Biochemist: The target is the C-terminal treble-clef zinc-finger domain-containing protein of the elongation factor G-binding family: MRELDEKEIRDSFINCSKGEAGRIKLPAGFADGAVPWDDIDFLGWTDPGAPQRALLVVPGEEKPAGIVLRRPEAVKVSAMRSSMCRICLTDHASSGVGLFVAPLAGPAGRRGNTVGEYICSDLACSLYLRGKRQPKMRLVRREETLTLQERIARAMTNLAAFTDRVAAG

The starting minibinder is: MVDVKKLTDKEFLDFQQDFVNDMARIEARNGGKLTDEQEAQLDAVNLEMLARNGIKLFLKGEQ

Predicted complex (target, then binder):
């Protein structure tokens, strides 16, 4: 994705107040120029200052769309059960996928209405798609005919559907 | 438990979105603990999503 600056990131959020957007801590390595912009299709991280807060910044036609998420608490599950990210469709050991919850944009979100999604717990879908990070899978191999570019396009379609649900608030 | 294999693509997308939002409401109240039936439904939805996306899963050592 195109590199974003701090102002673009903070101005992108659709489901929090301007004051909340100003208090978000940026991704690890942002100040050091260590964000792998060429290897990601969207920006996703846990707020270092608020462990229960997660952030997405998704490229758009004119400007990015930023989403604040509640990060799930750790869930103890069987090692034999897999989970699936609904954005990139990567299979993980059960701790590798979280059920993230986003307040809806606008009045509906201020009334407490939310939308949920199962997403890679580290928000690193782009790295799994590229094979630059491997999920912890025990007994399963996967077969798929799509190219990398087609798999990225599918993930971005799924992510756009999620951001649209947040925005429709 | 809903048999998701019988749903059209549109019915499946609508069902899975409603199901995920229901799971999010349960997580918000109970810290994310699902019943056995809810876990089985989640597994069925996930397997069907893989199938409709042309993704095949195998145990290691299977063809």
């Amino acid at each position: 994705m195109r590199e974003l600056d701090e102002k673009e990131i903070r101005d992108s959020f659709i489901n929090c107040s301007k004051g909340e957007a100003g208090r978000i801590k940026l991704p690890a390595g942002f100040a050091d120029g260590a964000v792998p912009w060429d290897d990601i299709d969207f920006l996703g991280w846990t707020d270092p200052g608020a462990p229960q807060r997660a952030l997405l910044v998704v490229p758009g036609e004119e400007k990015p769309a930023g989403i604040v998420l509640r990060r799930p608490e750790a869930v103890k599950v069987s090692a034999m059960r897999s989970s699936m990210c609904r954005i990139c469709l990567t299979d993980h050991a059960s701790s590798g996928v979280g059920l993230f919850v986003a307040p809806l944009a606008g009045p509906a979100g201020r009334r407490g209405n939310t939308v949920g999604e199962y997403i890679c717990s580290d928000l690193a879908c782009s790295l799994y798609l590229r094979g630059k990070r491997q999920p912890k899978m025990r007994l399963v191999r996967r077969e798929e005919t799509l190219t990398l570019q087609e798999r990225i396009a599918r993930a971005m379609t799924n992510l756009a559907a999620f951001t649209d649900r947040v925005a429709a608030g | 438990m809903v048999d998701v294999k019988k749903l059209t693509d549109k019915e499946f997308l609508d069902f899975q979105q409603d199901f995920v939002n229901d799971m999010a409401r349960i997580e918000a109240r109970n810290g994310g603990k699902l019943t056995d039936e809810q876990e089985a439904q989640l597994d069925a939805v996930n397997l069907e999503m893989l199938a409709r996306n042309g993704i095949k899963l195998f145990l290691k050592g299977e063809q």

How do they meet?

Structural biologist: Every structure and outcome here is computed, not measured. Binder residues run to 63, so higher numbers are the target's. The binder's first helix lies against Arg86 and Gly116 to Tyr118, its second against Arg81, Met84 and Leu89. Its tail pairs backbones with Leu139, Arg141 and Glu143.

Biochemist: With that design as the baseline, where does the N53F, K60I mutant stand?

Structural biologist: Far behind in predicted binding. Binder Asn53 rested on target Leu89, and Lys60 on Leu139. The mutant cannot be placed reliably, so contacts cannot tell us which mutation is responsible.

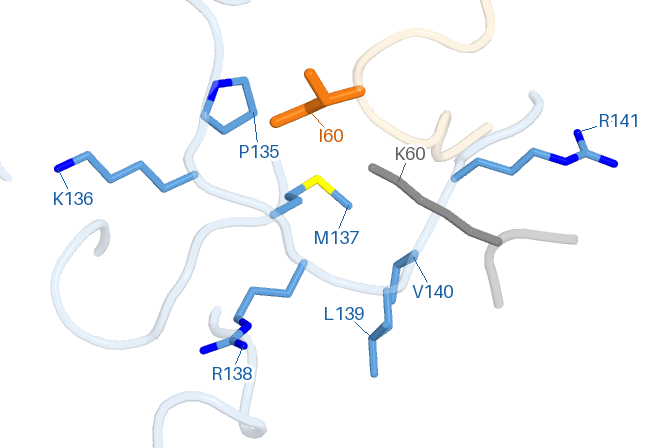
K60I laid onto the baseline pose near Leu139 and Val140, with the old side chain gray, the new one orange and target residues blue. Here and below, any dashes link polar atoms that lie close in one sampled model; some don't hold up in repeat predictions, and the text doesn't count them.

Biochemist: After E39R and K60I, how well does it bind?

Structural biologist: Better, the model predicts, so both enter the baseline. Arg39 trades a salt bridge with target Arg81 for hydrogen bonds to the Ala79 and Arg81 backbone, despite the nearby like charge. Ile60 keeps the backbone bond to Leu139 and adds nonpolar contact with Val140. Binder Met23 and Ile26 also settle onto Met80. Either mutation could be helping, but Phe53 now seems the likelier cause of the previous loss.

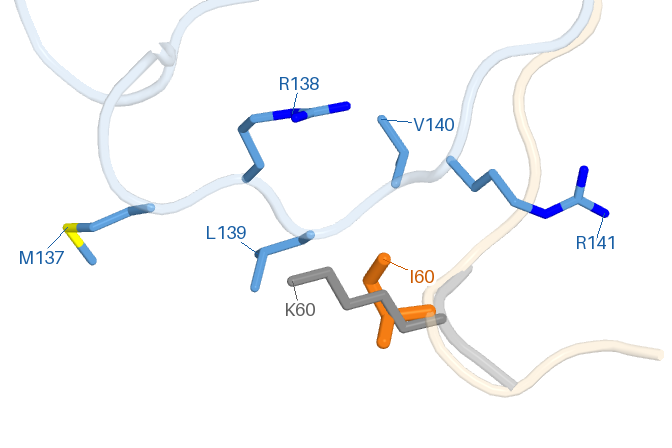
K60I beside target Leu139, Val140 and Arg141.

Biochemist: Is binding enhanced by R39I with L59Q?

Structural biologist: No, it is predicted to be greatly diminished. Isoleucine's side chain cannot make arginine's hydrogen bonds and only grazes target Ala79, while binder Met23 and Ile26 leave Met80. Position 59 is peripheral before and after, so I suspect the loss of Arg39.

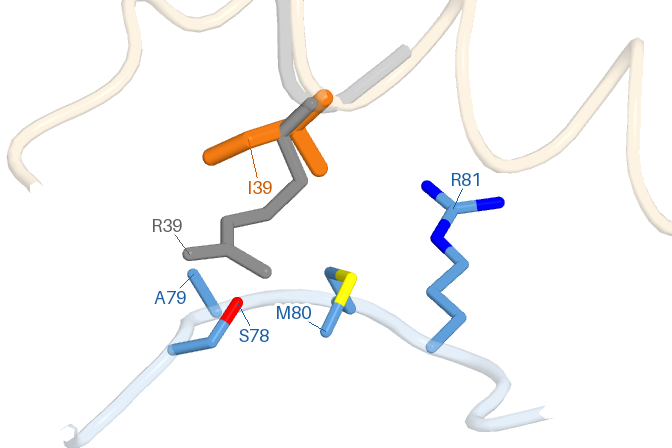
R39I beside target Ala79, Met80 and Arg81.

Biochemist: Where does N21P with R39K stand?

Structural biologist: Far behind the baseline, as modelled. Pro21 touches target Arg165 but gives up Asn21's hydrogen bond to the Gly116 backbone, and may distort its helix. Lys39 keeps the positive charge yet finds no steady contact, suggesting charge alone cannot replace arginine.

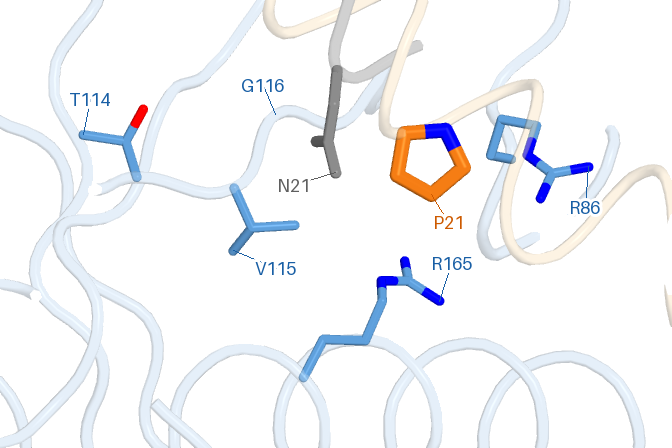
N21P near target Gly116 and Arg165.

Biochemist: How well does it bind after D18E and E27M?

Structural biologist: Better than before, by prediction, and both are carried forward. Met27 gives up Glu27's salt bridge to target Arg70, keeps its contacts with Lys76, Met80 and Leu99, and adds Pro72. A flexible hydrophobic chain plausibly suits this largely nonpolar patch. Binder Arg29 also gains a backbone hydrogen bond to Lys76. Position 18 has no steady contact either way, though glutamate might help by favoring the helix.

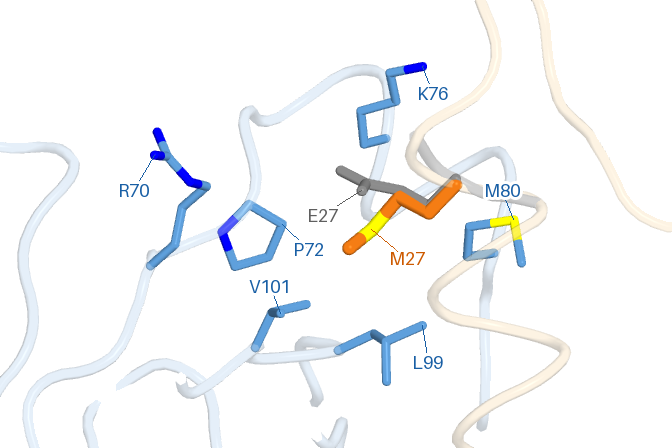
E27M among target Arg70, Pro72, Lys76, Met80 and Leu99.

Biochemist: Do K56L and L57E enhance binding?

Structural biologist: No, predicted binding falls sharply, with no dependable pose. Binder Lys56 paired backbones with target Glu143, and Leu57 lay against Asp91, Val140 and Arg142. Glutamate there might sacrifice packing and repel Asp91.

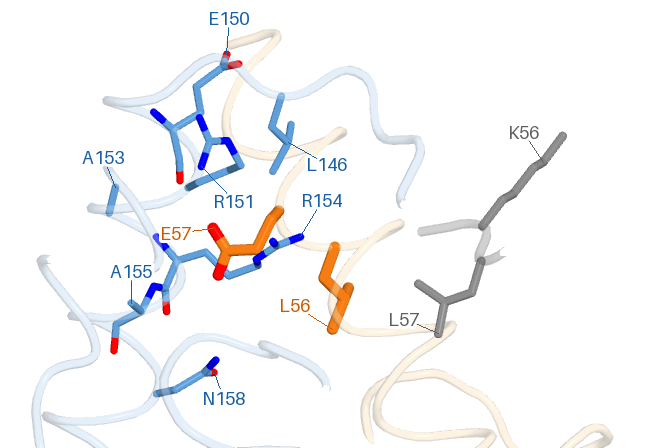
K56L and L57E laid onto the baseline pose, with target Leu146, Glu150 and Arg154.

Biochemist: How does Q16W with N53M compare with the baseline?

Structural biologist: It is computed to be far behind. Gln16 hydrogen-bonded to target Arg86, and Asn53 sat against Leu89 and Arg154. Larger, less polar replacements may fit poorly, but the mutant's placement is too uncertain to say.

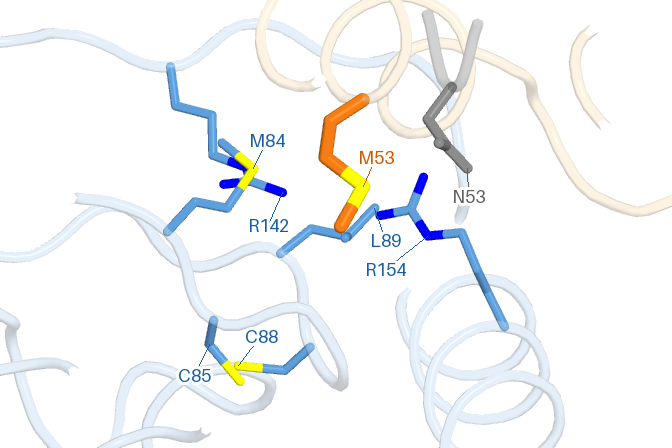
N53M laid onto the baseline pose near target Leu89 and Arg154.

Biochemist: And how well does the N53H, I60K mutant bind?

Structural biologist: Much less well, the model says. His53 retains asparagine's target neighbors, Leu89 and Arg154. Restoring Lys60 keeps the backbone bond but loses Val140, and binder Met27 and Arg29 lose their hydrogen bonds to Lys76. That fits a benefit from isoleucine, without clearing histidine.

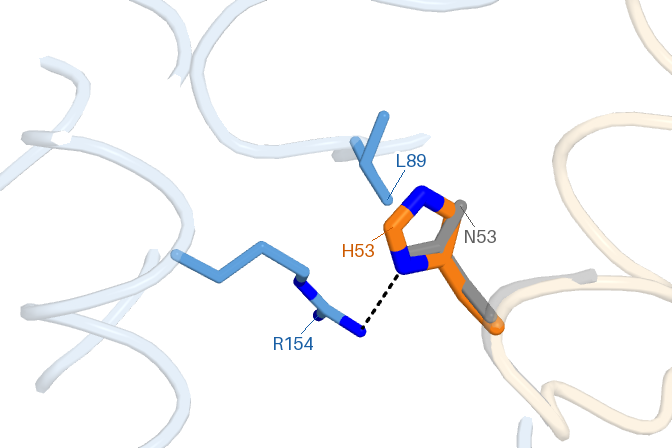
N53H beside target Leu89 and Arg154.

Biochemist: Is binding enhanced by M23L and M27F?

Structural biologist: No, it is expected to weaken. Leu23 only brushes target Met80 and Tyr118, where methionine nestled. Phe27 covers the same patch as Met27, but the backbone bonds from positions 27 and 29 to Lys76 disappear. Methionine's reach and flexibility may matter at either site.

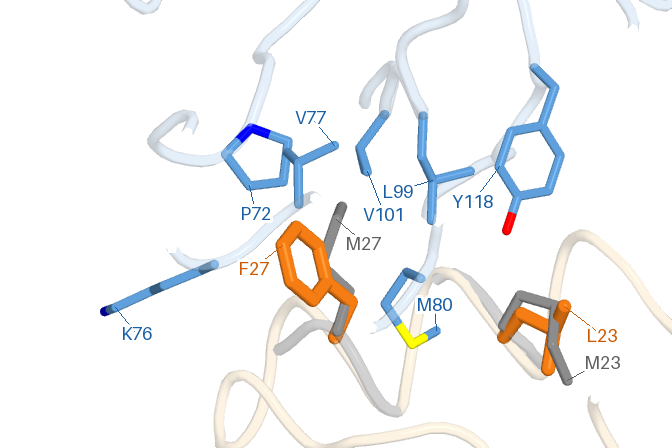
M23L and M27F among target Lys76, Met80, Leu99 and Tyr118.

Biochemist: Where do G54T and I60M leave it?

Structural biologist: Far behind in the predictions, without a trustworthy pose. Gly54 hardly met target Glu143 and Glu144, but may permit a turn that threonine resists. Replacing Ile60 could also disturb packing against Leu139 and Val140.

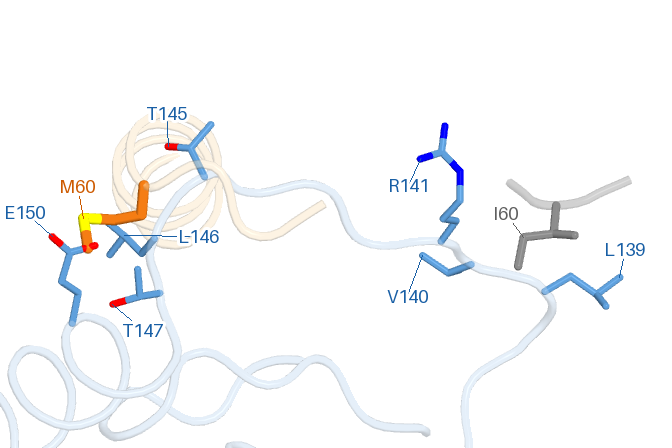
I60M laid onto the baseline pose near target Leu139, Val140 and Arg141.

Biochemist: After M27F and I55W, how well does it bind?

Structural biologist: Probably far less well, as computed. Met27 lay in the target's Met80 patch, and Ile55 against Leu89, Arg142 and Glu144. No reliable arrangement emerges. Since an earlier Phe27 mutant still docked, bulky Trp55 is the stronger suspect.

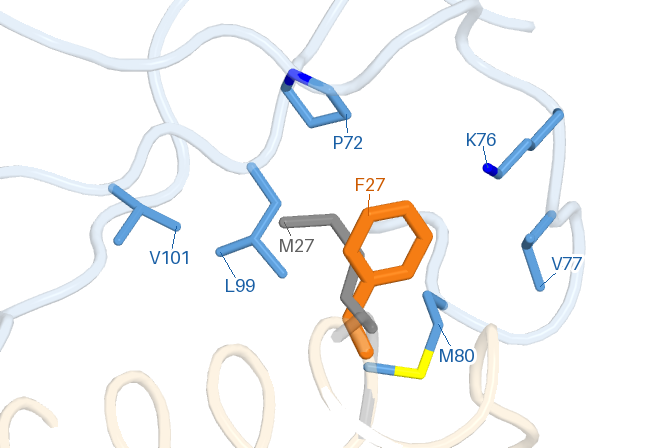
M27F with target Pro72, Lys76, Met80 and Leu99.

Biochemist: Does Q16P with R39E enhance binding?

Structural biologist: No, modelled binding is greatly diminished. Glu39 restores the salt bridge to target Arg81 but lacks arginine's bond to its backbone. Pro16 loses the hydrogen bond to Arg86 and may bend the first helix. Binder Met23 and Ile26 again leave Met80.

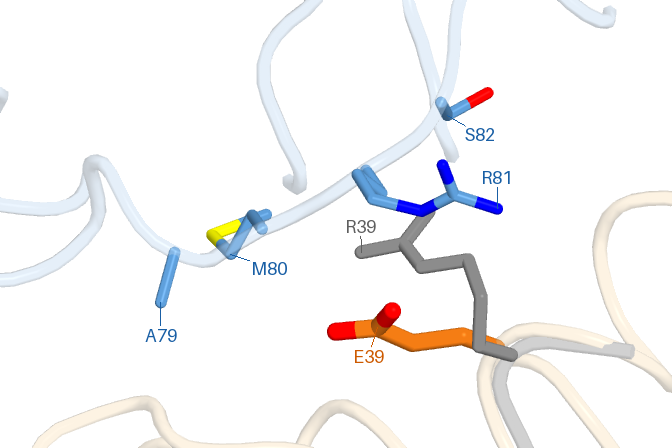
R39E beside target Met80, Arg81 and Ser82.

Biochemist: Where does the R29F, K56M mutant stand?

Structural biologist: Far behind, by prediction. Met56 preserves backbone pairing with target Glu143, whereas Phe29 loses its hold on Lys76, as does binder Met27. That points toward R29F without isolating it.

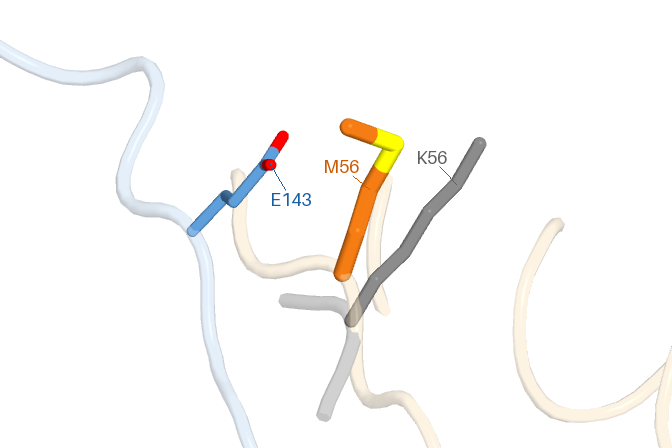
K56M beside target Glu143.

Biochemist: How well does it bind with L34F and L59A?

Structural biologist: Less well, the model suggests. Phe34 meets target Met80 as leucine did, and position 59 stays marginal. The cost may be indirect, since binder Met23 loses Tyr118 and Arg29 loses its bond to Lys76.

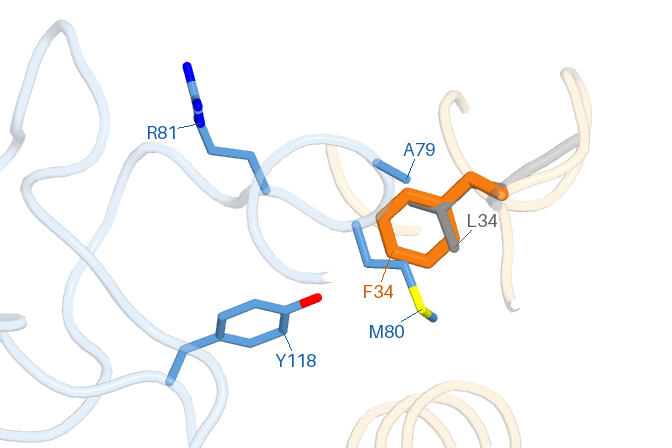
L34F near target Ala79, Met80 and Tyr118.

Biochemist: Is binding enhanced by Q17N and L34I?

Structural biologist: No, it is predicted to be essentially unaltered, so the baseline stays. Asn17 adds hydrogen bonds to target Arg86 and Arg165, and Ile34 reaches Ala79 as well as Met80. These gains may be offset as binder Met23 parts from Tyr118 and Met27 from Lys76.

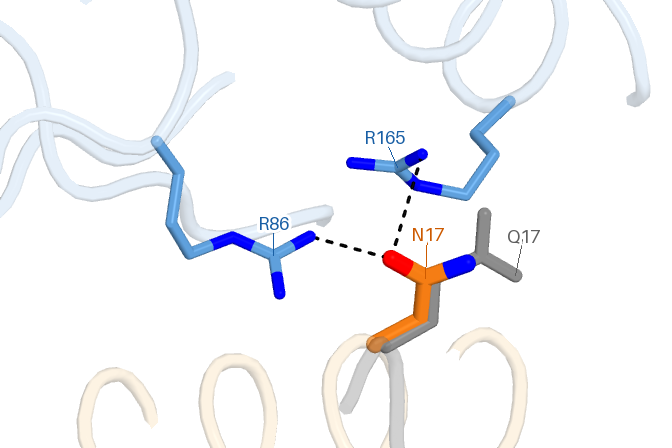
Q17N with target Arg86 and Arg165.

Biochemist: Where does V20L with L50P stand?

Structural biologist: Far behind in computed binding, with no credible pose. Val20 fitted against target Arg86 and Gly116 to Tyr118, and Leu50 against Met84. Leucine might crowd the first site, and proline could break the second helix.

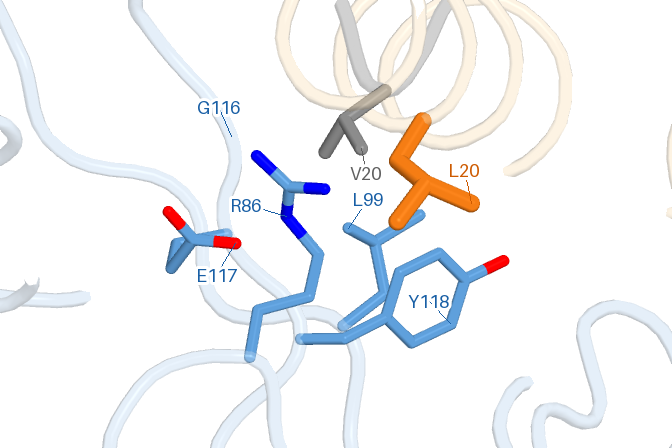
V20L laid onto the baseline pose near target Arg86, Gly116, Glu117 and Tyr118.

Biochemist: Which design comes out best overall?

Structural biologist: The one carrying D18E, E27M, E39R and K60I, with a confidently modelled interface and far better predicted binding than the start: MVDVKKLTDKEFLDFQQEFVNDMARIMARNGGKLTDEQRAQLDAVNLEMLARNGIKLFLIGEQ

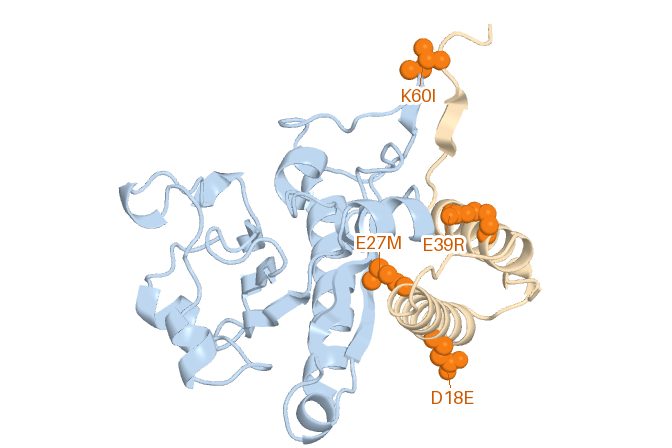
The final complex, with the target pale blue, the binder pale orange and the mutated side chains as orange spheres.

Biochemist: So what does this target want from a binder?

Structural biologist: The predictions favor hydrophobic side chains around target Met80, supplied by binder Met23, Ile26, Met27 and Leu34, with backbone bonds to Lys76 from positions 27 and 29. They favor arginine at 39, reaching the Arg81 backbone. In the middle, they retain polar Gln16 and Asn21 for hydrogen bonds, compact Val20 and Asn53, and nonpolar Met49 and Leu50 against Met84. The tail pairs backbones through positions 56, 58 and 60, with aliphatic packing from Ile55, Leu57 and Ile60.

They disfavor prolines in the helices, extra bulk at 20, 53 or 55, an acid at 57, and replacing Arg29 or Gly54. Because the mutations came in pairs, each single-position preference remains an inference.